A nanobody against a bacterial PTS EIIA type-4 domain-containing protein

The target, a bacterial PTS EIIA type-4 domain-containing protein, is represented by this sequence: MVTGGLVVTHGKLGEVLVHEVEHLIGRQDSFKSLSTLGMSAGEITEKVHNLIGNDQYIVFTDTPGTSPTIRSYAAIQNDQAVVSGVNIGMLLSFIMNRETIDFRELTERMVRDGRRCVEVKWSRNQQEI

The starting nanobody, numbered sequentially along its chain rather than by an antibody scheme, is: QVQLVESGGGLVQPGGRLRLSCAASGFTFPIGFMQWYRQSPGTERELVAAIIGKIGFTDYGDSVKGRFTISRDNAKTTVYLEMNSLKPEDTATYYCSAFSNRKRYWGRGTQVTVSS

Co-folded model of the target and the binder:
Amino acid sequence: MVTGGLVVTHGKLGEVLVHEVEHLIGRQDSFKSLSTLGMSAGEITEKVHNLIGNDQYIVFTDTPGTSPTIRSYAAIQNDQAVVSGVNIGMLLSFIMNRETIDFRELTERMVRDGRRCVEVKWSRNQQEI
Amino acid sequence: QVQLVESGGGLVQPGGRLRLSCAASGFTFPIGFMQWYRQSPGTERELVAAIIGKIGFTDYGDSVKGRFTISRDNAKTTVYLEMNSLKPEDTATYYCSAFSNRKRYWGRGTQVTVSS
Repeated sequence: MVTGGLVVTHGKLGEVLVHEVEHLIGRQDSFKSLSTLGMSAGEITEKVHNLIGNDQYIVFTDTPGTSPTIRSYAAIQNDQAVVSGVNIGMLLSFIMNRETIDFRELTERMVRDGRRCVEVKWSRNQQEI
Repeated sequence: QVQLVESGGGLVQPGGRLRLSCAASGFTFPIGFMQWYRQSPGTERELVAAIIGKIGFTDYGDSVKGRFTISRDNAKTTVYLEMNSLKPEDTATYYCSAFSNRKRYWGRGTQVTVSS
């Protein structure tokens, strides 16, 4: 059984992320996006619920506290989770691992991997010639 | 016909090293990513390493990070696992996996035994 993924964002970010992941690693079943643009809070929750049904699903959102996050959280049931702070590293981790790692461990791993993809590198000090 | 053939397993002493190879053939669609998994008797299959060949992205299981290195020969769709500082806990059957066109494929595995 493969865990599904739904990327819910205010604009087209989710659509672009799904497209770029699929460009890198090929088409993926049960991996979709939803733009909340033009939707009420109730419409978002209803649409998310309908898209994920009763299946094992992770709903990815942009940032905590935004409408996509809050309304998606209102839609989830057993064996479903919302993960905010989506980035391409998180989604790649999700896809590569969702067939072989159980649901709870998958959520923990992809969050950890998503965080590892966020780093800063400063210019080197070029005092030496 | 799609095939994944692992090789390079064997018996090695603790602290030793091995290099596993996985040769992929018969794929009609691009391979999206390749992975190494391992399994000991009575345990669940464990992710060891992953690579997305198109961009060179790599990832590792916690227990092997810093000791193992995954790589790919772009010309031949062969994936390698360089295993250094081997421990008895690394004893397992190592499986190659490839994902292509919405489907995951598995090799038959190669045995690695680390024993003093």

All structures and changes in binding described here are computed, and none has been measured.

The first step makes two edits to the starting nanobody, G56D/F99N, and their predicted effect on affinity is beneficial. In CDR3, Phe99 lies against the target's Gln28, whereas its replacement, Asn99, forms a hydrogen bond with that residue. An amide is a natural partner for glutamine, since each can both donate and accept hydrogen bonds. Position 56, in CDR2, has no lasting contact with the target as either glycine or aspartate, and the binder's Ala50 loses its contact with the target's Met96. The new hydrogen bond is a plausible source of the gain, but the edits are not tested apart, so neither can be given the credit. Both are kept, and this design becomes the template, the best so far, on which the next edit is made and against which it is judged.

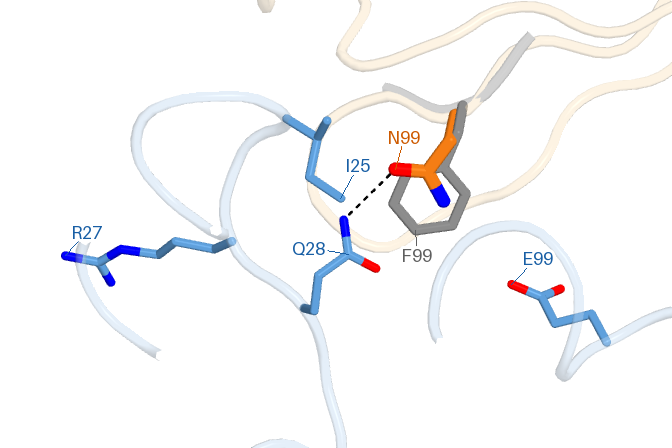
The F99N edit near the target's Ile25, Arg27, Gln28 and Glu99, with the old side chain in gray, the new one in orange and target residues in blue. Each close-up shows one of several predicted models, with close polar atoms joined by dashes; the discussion ignores those that don't recur across predictions.

The next step is N101V, also in CDR3. Versus the template, it is predicted to bind far worse. Asn101 only grazes the target's Arg27, yet with valine in its place the complex can no longer be modelled reliably. So small a contact does not explain the loss. Asparagine tolerates backbone conformations that are awkward for the β-branched valine, so it may be supporting the shape of the loop. Asn101 stays.

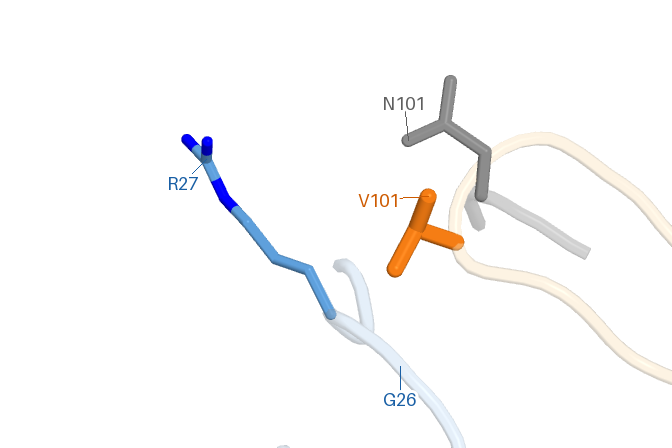
The N101V edit beside the target's Gly26 and Arg27.

For F33L, in CDR1, the model suggests that affinity for the target ends up far lower than before. Phe33 rests on Ile25 and Met96, hydrophobic residues from two helices of the target, and the leucine variant has no dependable binding arrangement. Leucine is also hydrophobic, so that property alone is evidently not enough. The broad, flat ring probably covers this surface in a way that a smaller, branched side chain cannot. The template keeps Phe33.

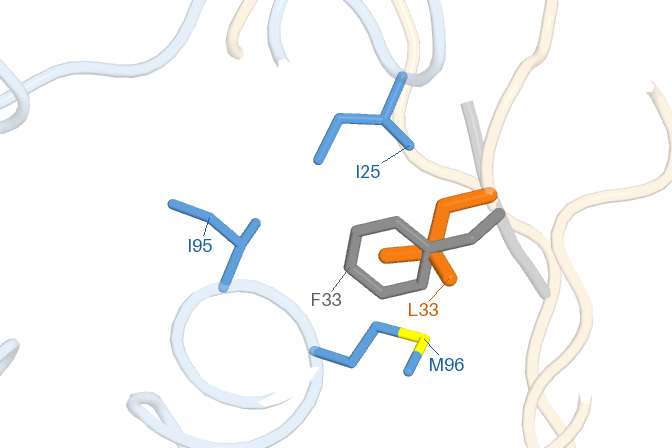
The F33L edit with the target's Ile25, Ile95 and Met96.

At the neighboring position, the computed effect of G32D on affinity is detrimental. Gly32 scarcely reaches the target's Leu24 and Ile25, while Asp32 presses against Ile25. Elsewhere, the backbone of the binder's Tyr60 gains a hydrogen bond to the target's Arg109, but Asn99 loses its bond to Gln28. A carboxylate set against a hydrocarbon side chain gives up water without gaining a polar partner, which may be why the added contact does not pay. The edit is dropped.

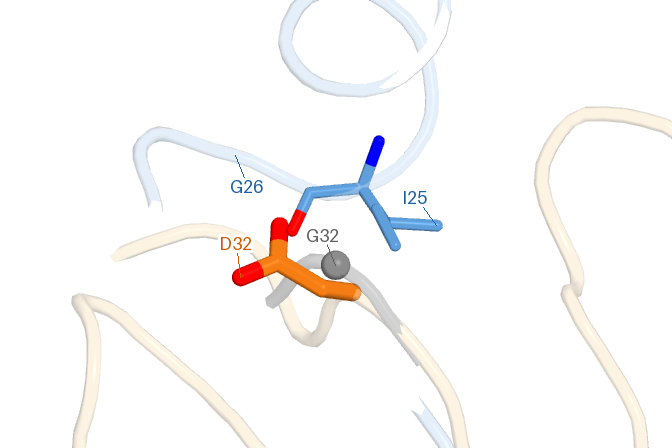
The G32D edit next to the target's Ile25 and Gly26.

Compared with the template, the CDR3 edit R104Y is expected to bind worse. Arg104 forms a salt bridge with the target's Glu99 and a hydrogen bond to the backbone of its Met96. Tyr104 merely lies against Glu99, and the binder's Trp106 also loses contact with the target's Thr100. The long, positively charged arginine can serve an acidic side chain and a backbone carbonyl at once, and a neutral ring appears to be a poor substitute. Arg104 is retained.

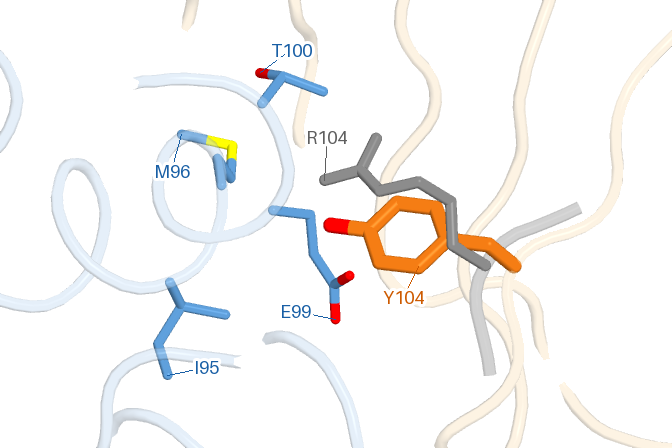
The R104Y edit among the target's Ile95, Met96, Glu99 and Thr100.

The model suggests that G53M, in CDR2, raises affinity for the target. Neither glycine nor methionine makes a persistent contact here, and the one gain at the interface is the hydrogen bond from the Tyr60 backbone to the target's Arg109. That bond also appears with the unfavorable G32D, so it is no guarantee of improvement. Any benefit is probably indirect, perhaps because replacing a flexible glycine steadies the loop. Met53 joins the template.

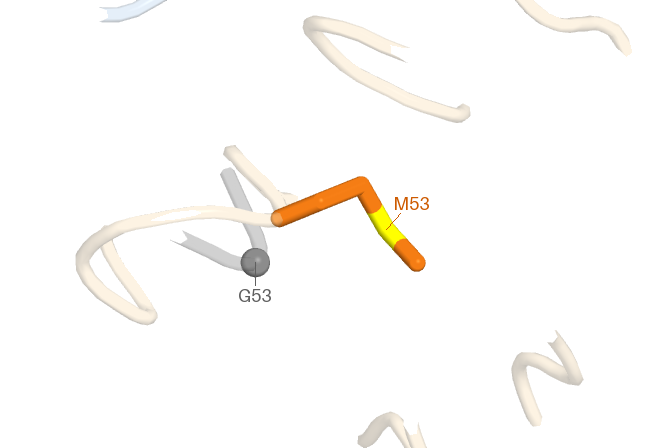
The G53M edit, with no target residue near enough to be drawn.

From R102P, in CDR3, essentially no effect on affinity is expected. Arg102 lies against the target's Arg27 and Asp29, making a salt bridge with Asp29 and a backbone-to-backbone hydrogen bond with Arg27, but it also brings its positive charge close to that of Arg27. Pro102 gives up the polar interactions, removes the repulsion, and fits against Arg27, Gln28 and Asp29. These losses and gains may roughly cancel, which would make a salt bridge worth little when a like charge sits beside it. With no advantage to the edit, Arg102 remains.

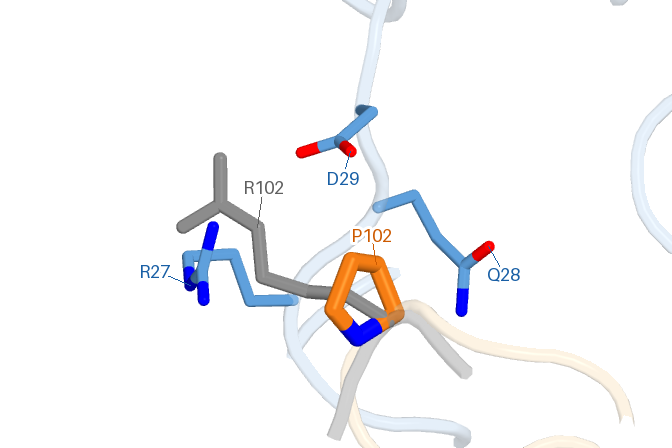
The R102P edit alongside the target's Arg27, Gln28 and Asp29.

Set against the template, I52K is predicted to bind much more weakly. Ile52, in CDR2, nestles against the target's Ile25, Leu92 and Met96, and the lysine variant cannot be placed on the target with any certainty. These neighbors are all nonpolar and offer nothing to compensate an ammonium group removed from water, which is the likely difficulty. The edit is discarded.

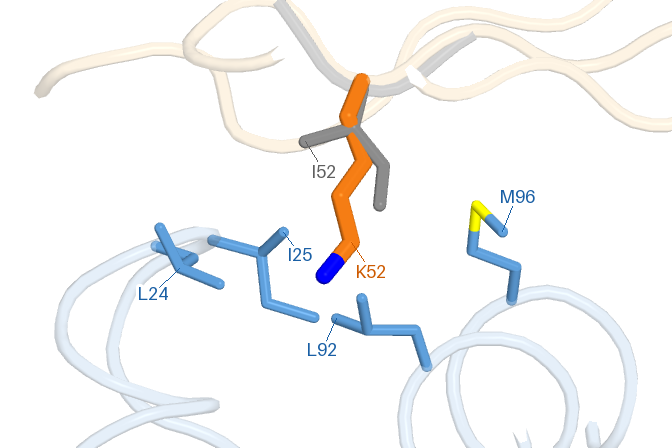
The I52K variant laid onto the template's pose, with the target's Leu24, Ile25, Leu92 and Met96.

The model indicates that I52F, at the same position, leaves affinity far below that of the template. Phe52 touches Ile25, Leu92 and Met96 just as isoleucine does, and the binder's Ala50 even regains contact with Met96. The contacts alone therefore do not account for the result. A reasonable inference is that space is limited, so that a rigid ring meets the same neighbors but fits badly among them. Phe52 is not adopted.

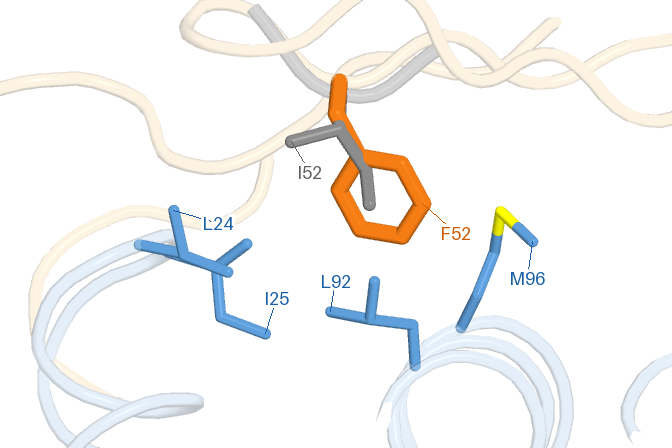
The I52F edit amid the target's Leu24, Ile25, Leu92 and Met96.

The predicted effect of I52V on affinity is favorable. Valine, one carbon smaller than isoleucine, still reaches the target's Ile25, Leu92 and Met96. Around it, the binder's Ala50 comes to rest on Met96 and Phe57 picks up contacts with the target's Gly89 and Leu92, although Arg102 loses its backbone hydrogen bond with Arg27. Taken with the lysine and phenylalanine results, this suggests a tight hydrophobic site where a compact side chain lets the rest of CDR2 settle closer. Val52 is carried forward.

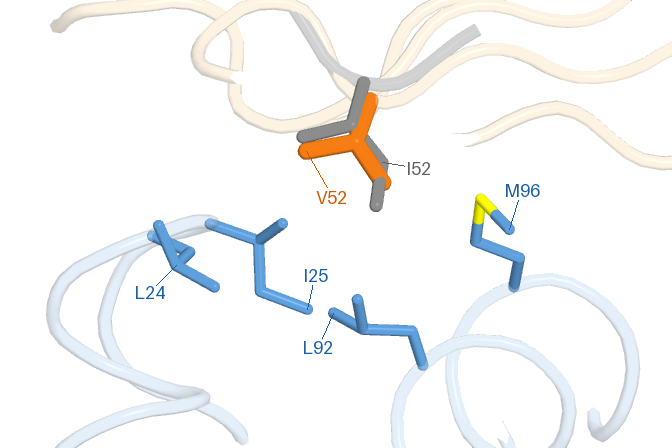
The I52V edit with the target's Leu24, Ile25, Leu92 and Met96.

Relative to this template, K54R is modelled to bind about equally well. Lys54, in CDR2, donates a hydrogen bond to the backbone of the target's His23 and lies along Leu24. Arginine preserves both interactions and adds some packing against His23. Each residue offers a long aliphatic stem ending in a hydrogen-bond donor, which seems to satisfy this site. The template keeps Lys54.

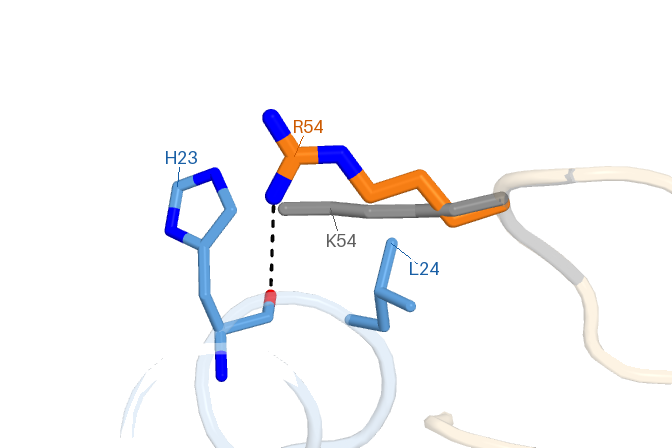
The K54R edit beside the target's His23 and Leu24.

According to the model, the CDR1 pair F33I/Q35V lowers affinity sharply. Phe33 at this stage covers the target's Ile25, Ile95 and Met96, whereas Ile33 no longer reaches Ile95. Gln35 hydrogen-bonds to the backbone of Met96, whereas the short, nonpolar Val35 has no stable contact. The disruption spreads: the binder's Tyr37 loses its hydrogen bond to Thr100, Asn99 loses its bond to Gln28, and Arg102 no longer packs against Asp29. The loss cannot be divided between the edits, although F33L has already suggested that the ring is hard to replace. Neither edit is kept.

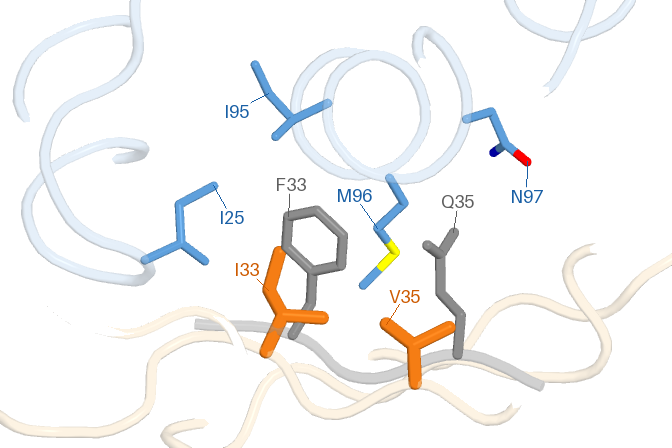
The F33I/Q35V edits with the target's Ile25, Ile95, Met96 and Asn97.

For A50G, in CDR2, the computed effect on affinity is beneficial. Ala50 sits against the target's Met96, and Gly50 only brushes it, so the gain does not come from added contact. Met96 is already surrounded by the binder's Phe33, Gln35, Val52 and Phe57, and removing a methyl group may ease crowding or allow the backbone to adjust. Gly50 enters the template.

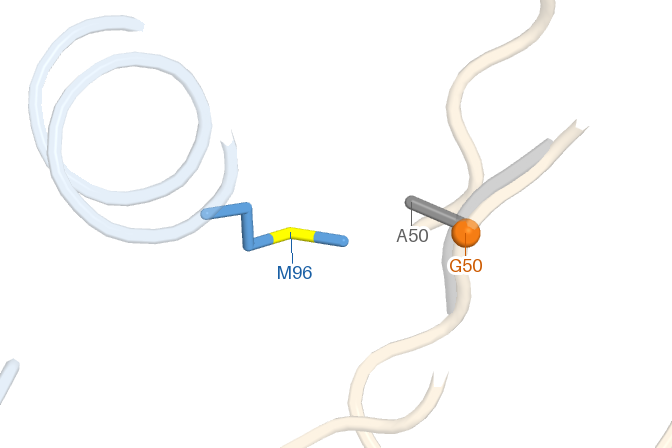
The A50G edit next to the target's Met96.

Versus the new template, V52D is expected to bind far worse. The contacts of Val52 with the target's Ile25, Leu92 and Met96 give way to a complex whose arrangement is uncertain. Aspartate is close to valine in size, so compactness alone does not suffice. As with lysine, the probable cost is that of burying a charge among nonpolar side chains. Val52 stays.

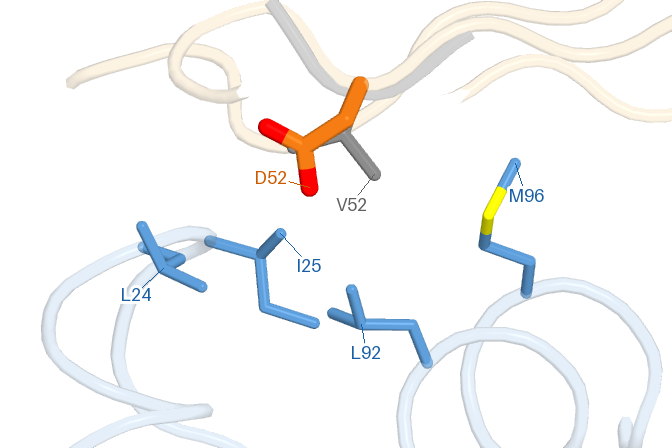
The V52D variant laid onto the template's pose, with the target's Leu24, Ile25, Leu92 and Met96.

The model suggests that F29D leaves affinity about where it was. This CDR1 position of the binder does not engage the target consistently as either phenylalanine or aspartate, which probably explains how so drastic a chemical change can matter so little. The result says nothing certain about the stability of the nanobody itself. Phe29 is retained.

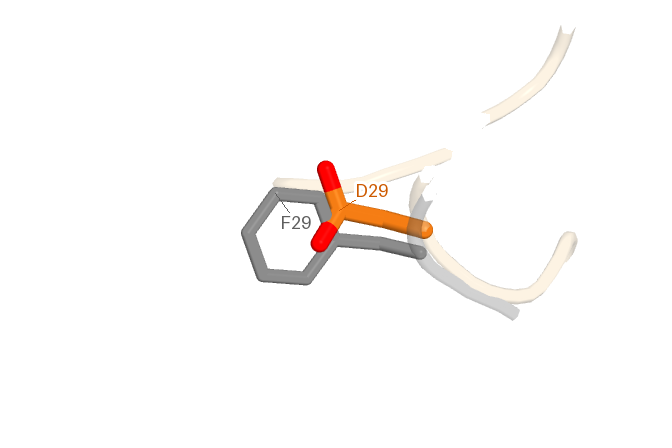
The F29D edit, which has no target residue close enough to show.

The predicted effect of I55W, in CDR2, is detrimental. Ile55 touches the target's Leu24, and tryptophan keeps that contact while extending to Ile88 and Leu92. The binder's Arg102 also ceases to lie close to the like charge of the target's Arg27. Both changes look helpful, so the contacts leave the outcome unexplained, though the bulky indole may strain the fit of the loop. Ile55 remains.

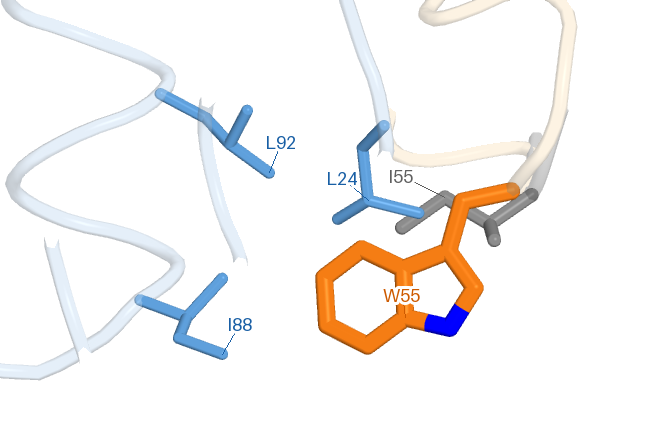
The I55W edit with the target's Leu24, Ile88 and Leu92.

The best design overall thus carries A50G/I52V/G53M/G56D/F99N. Its interface is modelled with confidence, and it is predicted to bind far better than the starting nanobody.

Its sequence is: QVQLVESGGGLVQPGGRLRLSCAASGFTFPIGFMQWYRQSPGTERELVAGIVMKIDFTDYGDSVKGRFTISRDNAKTTVYLEMNSLKPEDTATYYCSANSNRKRYWGRGTQVTVSS

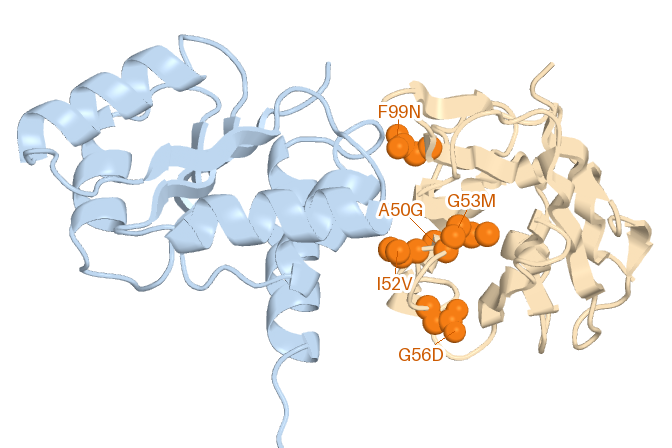
The whole final complex, with the target in pale blue, the binder in pale orange and the side chains that differ from the start as orange spheres.

The predictions favor a binder that fits closely over the hydrophobic patch formed by the target's Leu24, Ile25, Leu92, Ile95 and Met96. On the binder, this calls for the aromatic ring of Phe33, a compact nonpolar residue such as valine at position 52, and glycine rather than alanine at 50, with Ile55 and Phe57 completing the cover. Methionine is preferred to glycine at 53, although it has no steady contact with the target.

Around the patch, the favored design supplies polar partners. Arg104 pairs with the target's Glu99 and, like Gln35, bonds to the backbone of Met96. Tyr37 bonds to the target's Thr100, Asn99 to Gln28, and lysine or arginine at 54 to the backbone of His23. The binder's Asp59 and Asp62 meet the target's Arg109 and Arg112, though these pairs are not tested by any edit. Positions 29 and 102 of the binder tolerate the substitutions tried.

The predictions disfavor a charge of either sign or an aromatic ring at 52, a smaller aliphatic residue at 33, aspartate at 32, tryptophan at 55, valine at 101 and tyrosine in place of Arg104. On this surface, they reward a good fit and well-matched polar groups more than added bulk or additional contacts.